The target is a Bacteroidales ribbon-helix-helix domain protein, the antitoxin component of a toxin-antitoxin system.

Target sequence, possibly a single domain: MGRNKFAQKEIDEISRLLRLKNAGNRKQQKEIRHELRVEYEFNISDFNEQGKAFGPDELRLALDRGAIEVLDDATIADMKAKRLRDKAHDEALRQRESPADATTDWQQVMKEWESWQARQPAKPAVSPEEPTA

Starting minibinder, 94 residues: SSAEEIAAKLVEDILEEVRKGSEKGIFKAFAKEMKKAAEHGPEAFQLVVQFFKILARHSSRRFMEKLVDEVAKYSAPEVVNYLDNIVDDHFERQ

Structure prediction before any mutation:
């Protein structure tokens, strides 16, 4: 899992990278997403729920709603040290390989899809049609 | 509801292409329904995205990348970027 707690300097650099990503072509976007994951353990998909290009404005909204927290440098340093120890421990215990050419397991896909749909809350009884723009 | 109808249509079309053994058909069916969902609204979009996430858990990275390549033929760059995020985050997680 990615981080959701950062120092202000980290947020500033993540914001800069997000702006560069949105200005780039698809290949540049992939490279910058990789940099965000490697340098900051920042996974855009953890915070991007609306299908827009995730940029500095979306980062600010995530901060405003508390999905991402800004903490002081000392607290972040301690958190990063703990994450590094935990990651090294997990690596030592787990050596798994993902099959590069695994064929899609459509039975599992459909089983999980049906299970996911069954867990969705029932929509409330619809009042008048929602207004369209 | 149109959102649920779009998701049901997607699954129906994909299963038909799976029965035919048509990988290209699967990609095209997904790409067309993703376009419809994105145009319809956030509820339909999120249903199709959820199916995509489930699909990523049971598919190779190469399959998922080809799928997004097909989406890129029909959908806006923002949709493509969103799906690329999901693929990259899923397969590069530690």
């Amino acid at each position: 899992m990615g981080r959701n707690k950062f120092a202000q300097k980290e947020i500033d650099e993540i914001s800069r990278l997000l702006r560069l990503k949105n200005a780039g072509n698809r290949k540049q976007q992939k490279e910058i997403r990789h940099e965000l994951r490697v340098e900051y353990e920042f996974n855009i998909s953890d915070f991007n729920e609306q299908g827009k290009a995730f940029g500095p404005d979306e980062l600010r909204l995530a901060l405003d709603r508390g999905a991402i927290e800004v903490l002081d440098d000392a607290t972040i340093a301690d958190m990063k040290a703990k994450r590094l120890r935990d990651k090294a421990h997990d690596e030592a215990l787990r050596q798994r390989e993902s099959p590069a050419d695994a064929t899609t397991d459509w039975q599992q896909v459909m089983k999980e899809w049906e299970s996911w749909q069954a867990r969705q809350p029932a929509k409330p009884a619809v009042s008048p049609e929602e207004p369209t723009a | 509801s149109s959102a649920e109808e779009i998701a049901a249509k997607l699954v129906e079309d994909i299963l038909e292409e799976v029965r035919k053994g048509s990988e290209k058909g699967i990609f095209k069916a997904f790409a067309k329904e993703m376009k419809k969902a994105a145009e319809h609204g956030p509820e339909a979009f999120q249903l199709v995205v959820q199916f995509f996430k489930i699909l990523a858990r049971h598919s190779s990275r190469r399959f998922m990348e080809k799928l997004v390549d097909e989406v890129a033929k029909y959908s806006a760059p923002e949709v493509v970027n969103y799906l690329d995020n999901i693929v990259d985050d899923h397969f590069e997680r530690q």

All structures and binding outcomes here are computed predictions, not measurements.

Step 1. Q to M at position 46 and N to S at position 81 of the binder, versus the starting design: predicted to be equivalent. M46 gives up a hydrogen bond to the backbone of target E49, and S81 hydrogen bonds to target Q29 where N81 reached R33. Neither original bond seems essential. The starting design remains the current lead.

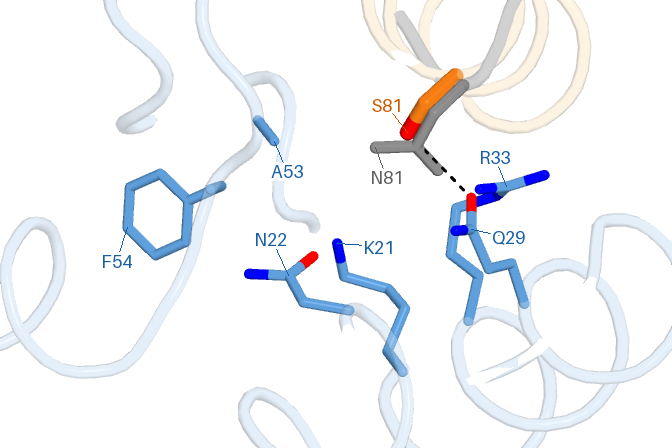
N to S at position 81, with the old side chain gray, the new one orange and target residues, including Q29 and R33, blue. Only one of the repeated predictions is pictured each time, with dashes for its possible hydrogen bonds; some don't hold up in repeat predictions, and the text doesn't count them.

Step 2. With A to V at position 7 and E to Y at position 33, predicted binding holds steady. In helix 1, V7 rests against target W113 as the alanine did. Position 33, in helix 2, has no stable contact with the target as either residue. Neither change is kept.

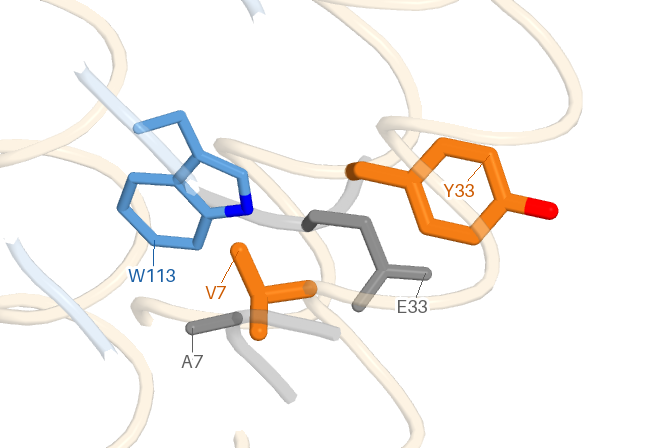
A to V at position 7 and E to Y at position 33, with target W113.

Step 3. Note on L to M at position 15, V to A at position 18 and D to E at position 88: together they improve predicted affinity. In helix 1, M15 keeps the contact with target M110 and also reaches W106, which the smaller A18 still touches. In helix 5, E88 retains the salt bridge to target R33 but drops the one to K30. Flexible methionine may fit better around the tryptophan, though no change is tested alone. This design becomes the current lead.

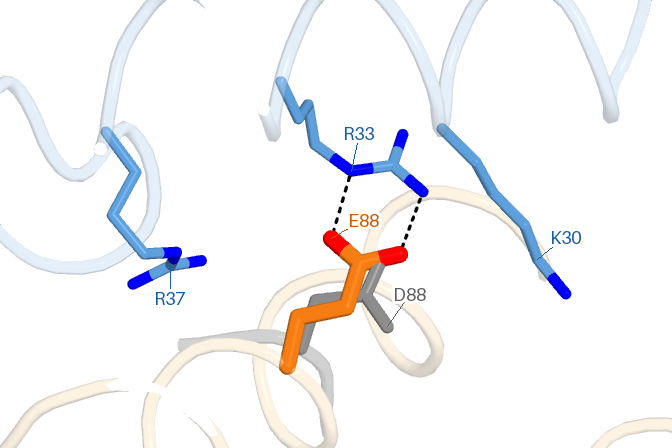
D to E at position 88, with target K30, R33 and R37.

Step 4. With I to V at position 54 in place, the target is predicted to be engaged as well as by the current lead. The shorter side chain in helix 3 still meets target V109 and E112 but no longer reaches W113. Other binder residues cover that ring, which may explain the tolerance. I54 stays.

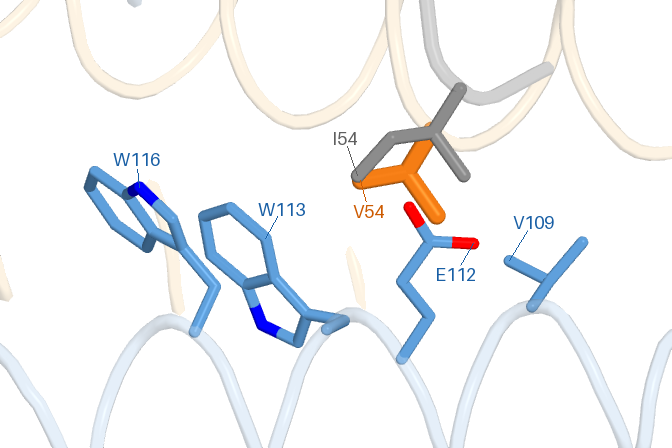
I to V at position 54, with target V109, E112, W113 and W116.

Step 5. E to D at position 78: a probable wash for modelled binding. E78, in helix 5, lies against target A53, whereas the shorter aspartate only grazes G51 and A53. The salt bridge from binder E43 to target K123 also disappears, so both contacts look dispensable. E78 is retained.

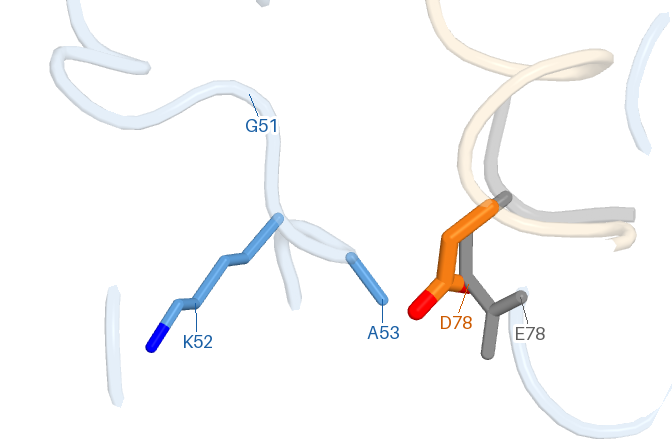
E to D at position 78, with target G51, K52 and A53.

Step 6. H to Y at position 58 and D to P at position 69, versus the current lead: predicted to be far weaker. Y58 preserves the histidine's contacts, including the backbone hydrogen bond with target D105 and the packing against Q108, V109 and E112. P69 loses the salt bridge to target R26. Proline also lacks the amide hydrogen that a helix relies on, so distortion of helix 4 is a plausible cause, although a cost from the tyrosine cannot be excluded. Both changes are dropped.

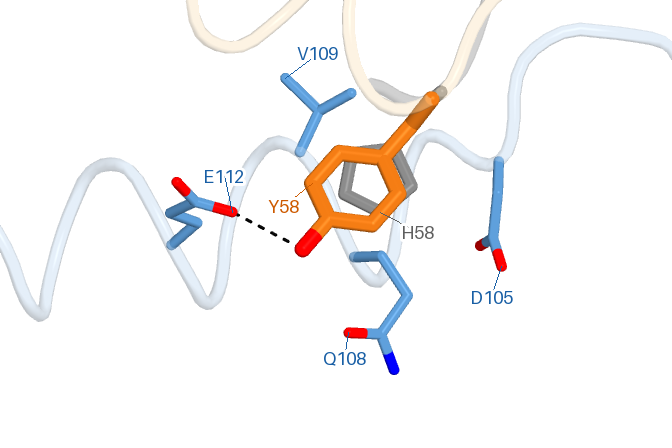
H to Y at position 58, with target D105, Q108, V109 and E112.

Step 7. With F to I at position 51, binding is expected to hold steady. F51, in helix 3, spans target V109 and W113, while isoleucine reaches only W113. A smaller hydrophobic side chain apparently suffices here. The current lead keeps F51.

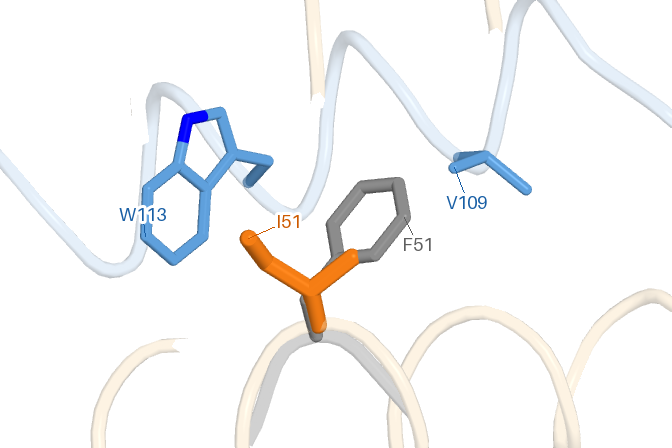
F to I at position 51, with target V109 and W113.

Step 8. Note on F to I at position 45 and Y to I at position 82: they leave computed affinity about as it is. Both aromatic rings lie against a target loop, F45 at G51 and Y82 at N48 and G51, and neither isoleucine holds a lasting contact. This suggests that the rings gain little from that loop. The changes are not carried forward.

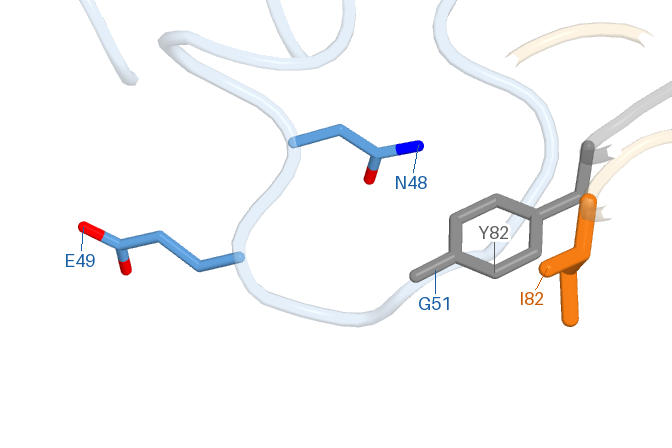
Y to I at position 82, with target N48, E49 and G51.

Step 9. With Q to K at position 46 and L to A at position 47 in place, modelled engagement of the target matches that of the current lead. Position 46 stays marginal, brushing target W116 and Q120 instead of target E49 and Q50. A47 still touches target W116, so leucine's bulk seems unnecessary there. The current lead is unchanged.

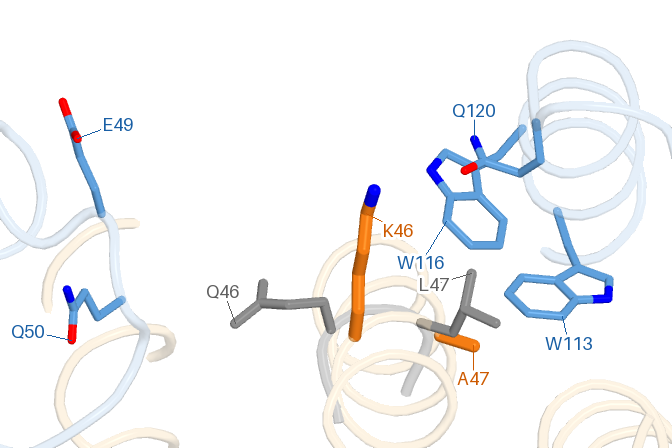
L to A at position 47 and Q to K at position 46, with target E49, Q50, W116 and Q120.

Step 10. Q to W at position 50, Y to S at position 82 and E to W at position 88: a probable large impairment of predicted binding. Binder W50 meets target W113 and W116 as the glutamine did, and S82 trades the tyrosine's packing for a hydrogen bond to the backbone of target G51. W88 leans on target R37 and forfeits the salt bridge to R33. The whole binder shifts on the target, perhaps to accommodate the bulky rings, but the individual effects cannot be separated. All three changes are discarded.

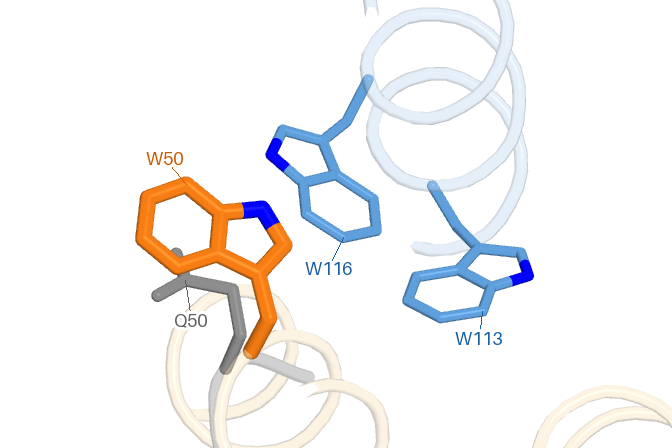
Q to W at binder position 50, with target W113 and W116.

Step 11. D to N at position 69, versus the current lead: equivalent in the prediction. The salt bridge to target R26 becomes a hydrogen bond, so a neutral polar partner appears adequate. Loss of this charge alone is therefore unlikely to explain step 6. D69 stays.

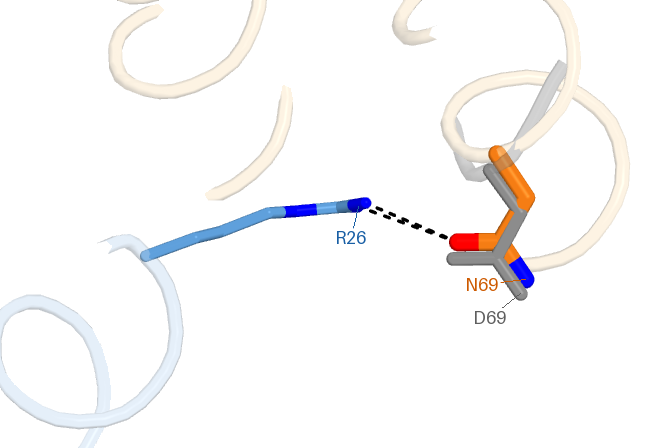
D to N at position 69, with target R26.

Step 12. With I to W at position 14 and V to W at position 68, predicted binding weakens sharply. In the current lead, I14 in helix 1 sits against target W106, and V68 in helix 4 only skims target R26. The variant cannot be placed reliably on the target, so there are no new contacts to interpret. Tryptophan may crowd the site for target W106 or disturb the packing of the binder's own helices. Neither change is kept.

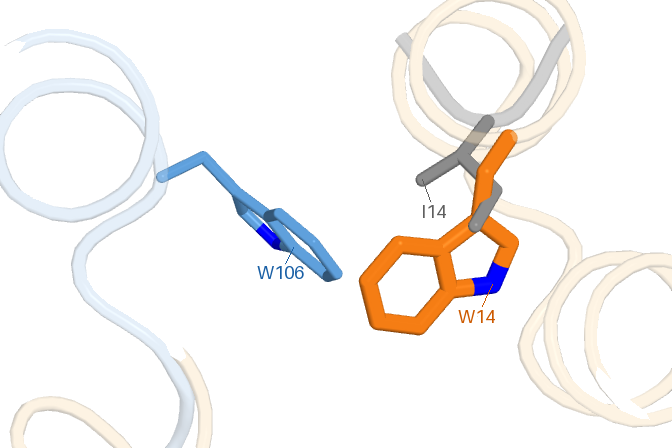
I to W at position 14, with target W106.

Step 13. Note on E to K at position 43, S to Y at position 60 and D to P at position 69: the set weakens predicted affinity. K43 puts a positive charge beside target K123, where there was a salt bridge. In a binder loop, Y60 contacts target A102 and T103 instead of D101. P69 again loses target R26, and binder L55 again parts from target V109, as in step 6. The repetition casts suspicion on proline, though charge repulsion may contribute. The current lead stands.

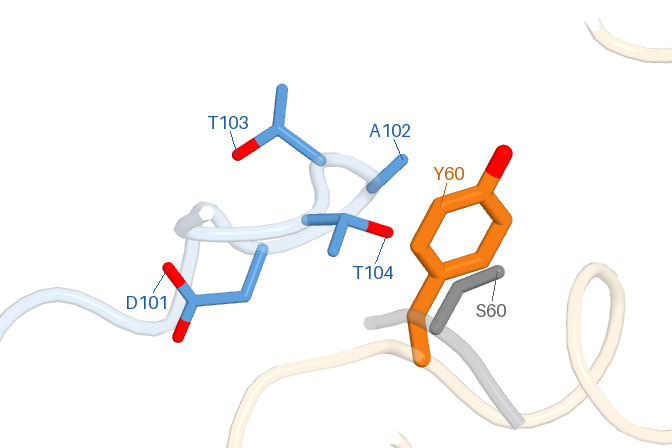
S to Y at position 60, with target D101, A102, T103 and T104.

Step 14. With L to A at position 10 and N to M at position 85 in place, the target is predicted to be engaged better than by the current lead. Position 10 has no persistent target contact before or after. In helix 5, M85 keeps the packing against target R33 and extends to I44. A long nonpolar side chain suits both that isoleucine and the aliphatic stem of the arginine, which makes M85 the likelier contributor, although A10 could act through the binder's fold. Both changes enter the current lead.

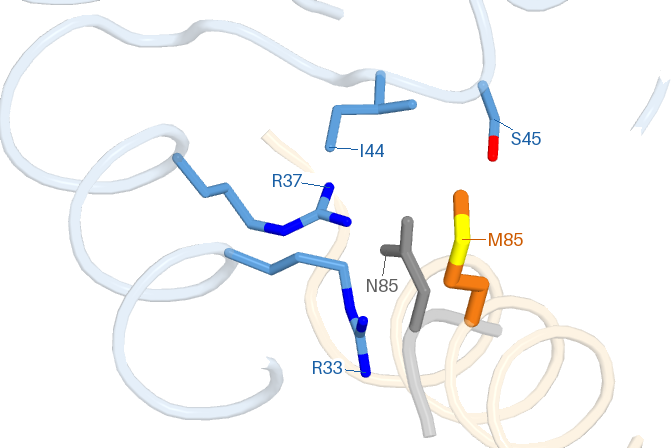
N to M at position 85, with target R33, R37, I44 and S45.

Step 15. M to Q at position 15, M to S at position 85 and E to D at position 88: probably a severe impairment, going by the prediction. Q15 touches target M110 but loses W106, as does binder F63. S85 lets go of target I44 and has only glancing contact with R33 and S45. D88 forms salt bridges with target K30 and R33, yet this does not rescue the design. Lost hydrophobic packing in both regions is a reasonable explanation. None of the changes is adopted.

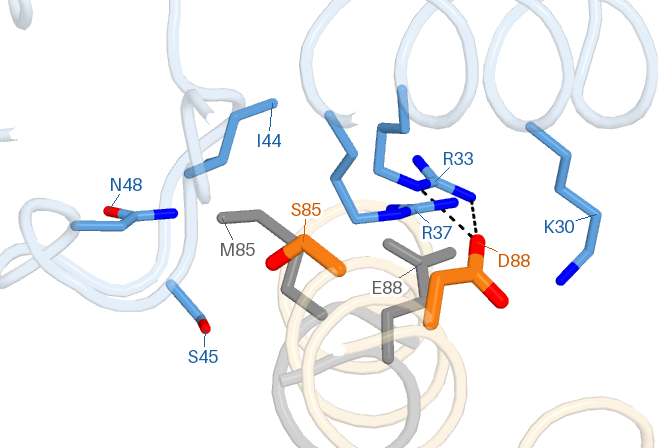
E to D at position 88 and M to S at position 85, with target K30, R33, I44 and S45.

Step 16. Y to Q at position 82, versus the current lead: predicted to be stronger. In the design from step 14, Y82 no longer has a stable hold on the target. Glutamine hydrogen bonds to target Q50 and nestles against that residue and G51. The change is made alone, so the gain belongs to it, and a flexible amide seems to suit this polar loop better than a ring does. Q82 joins the current lead.

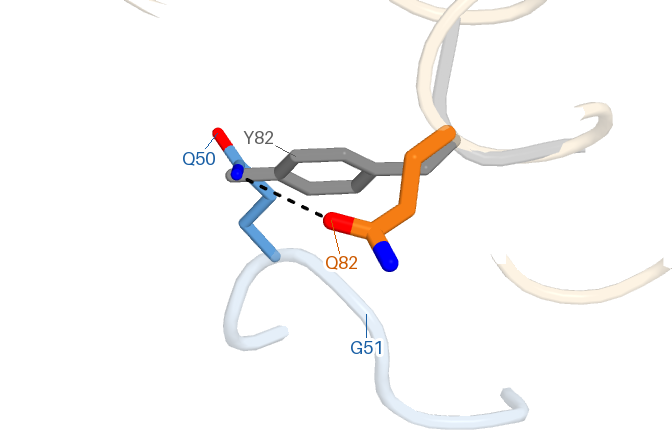
Y to Q at position 82, with target Q50 and G51.

Step 17. With E to M at position 4 and N to Y at position 81, modelled binding weakens. M4 reaches target Q117 and Q120, where E4 had no regular partner. Y81 hydrogen bonds to target K21 and lies against A53, replacing faint contact with Q29 and R33. Meanwhile binder I14 loses target W106, and binder Q50 loses target W113. The new peripheral contacts may come at the expense of more valuable packing on the tryptophans. Both changes are set aside.

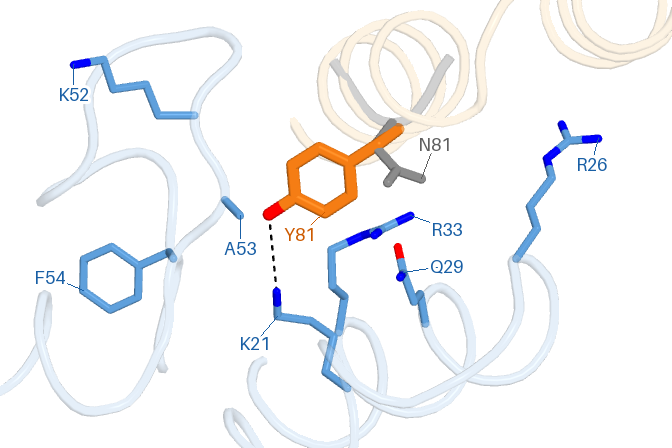
N to Y at position 81, with target K21, Q29, R33 and A53.

Step 18. Note on Q to E at position 82, M to S at position 85 and E to D at position 88: they greatly weaken predicted affinity. E82 still touches target G51 but loses the hydrogen bond to target Q50. S85 contacts target I44 but not R33, and D88 pairs with target K30 and R33. The S85 and D88 combination also appears in step 15, which suggests that shortening these side chains together is costly, though E82 may share the blame. The changes are not kept.

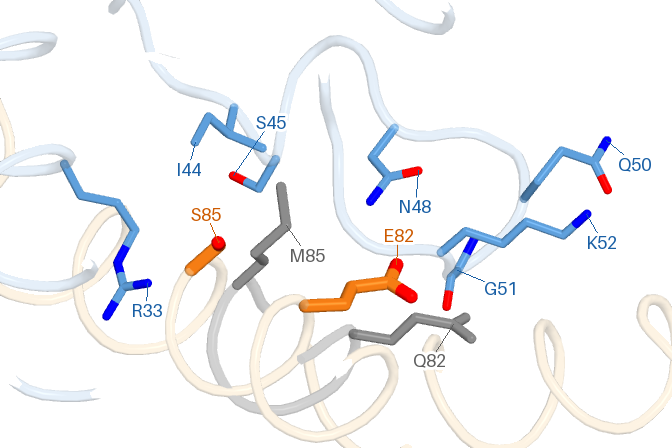
Q to E at position 82 and M to S at position 85, with target R33, I44, Q50 and G51.

The best design overall comes from step 16 and is predicted to bind far better than the start. It carries A10, M15, A18, Q82, M85 and E88, and its interface is modelled with confidence.

Final sequence: SSAEEIAAKAVEDIMEEARKGSEKGIFKAFAKEMKKAAEHGPEAFQLVVQFFKILARHSSRRFMEKLVDEVAKYSAPEVVNQLDMIVEDHFERQ

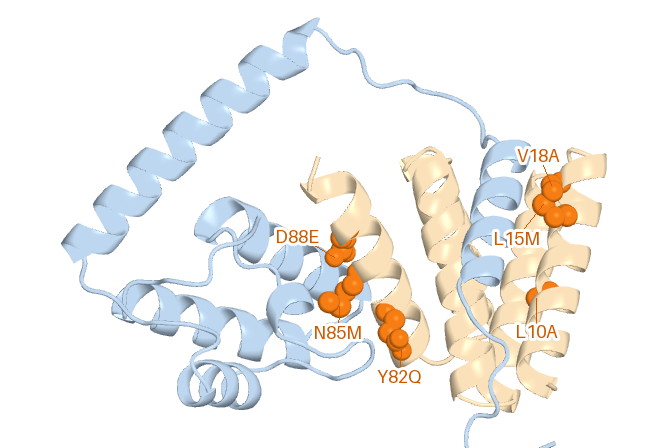
The whole final complex, with the target pale blue, the binder pale orange and the side chains that differ from the start as orange spheres.

The predictions favor a binder that covers both a hydrophobic and a basic surface on this target. The hydrophobic one is the target helix bearing W106, V109, M110 and W113. It is met by nonpolar binder side chains at positions 11, 14, 15, 18, 26, 51, 54, 55 and 63, with M15 spanning target W106 and M110. Somewhat smaller hydrophobic residues are tolerated at 51 and 54. Alongside, binder R57 and H58 make polar contacts with target E112.

On the basic surface, the favored design sets acidic residues at binder positions 69, 84, 88, 89 and 92 against target R26, K30, R33 and R37, although asparagine also serves at 69. Among these charges, the predictions favor a long nonpolar side chain such as methionine at 85, facing target R33 and I44, and glutamine at 82 for the target loop at Q50 and G51.

The predictions disfavor designs with proline at 69, with tryptophans at 14 and 68 or at 50 and 88, or with serine at 85 alongside aspartate at 88, though all of these were seen only in combined changes. They also suggest avoiding extra contacts at the rim when these loosen the packing on target W106 and W113.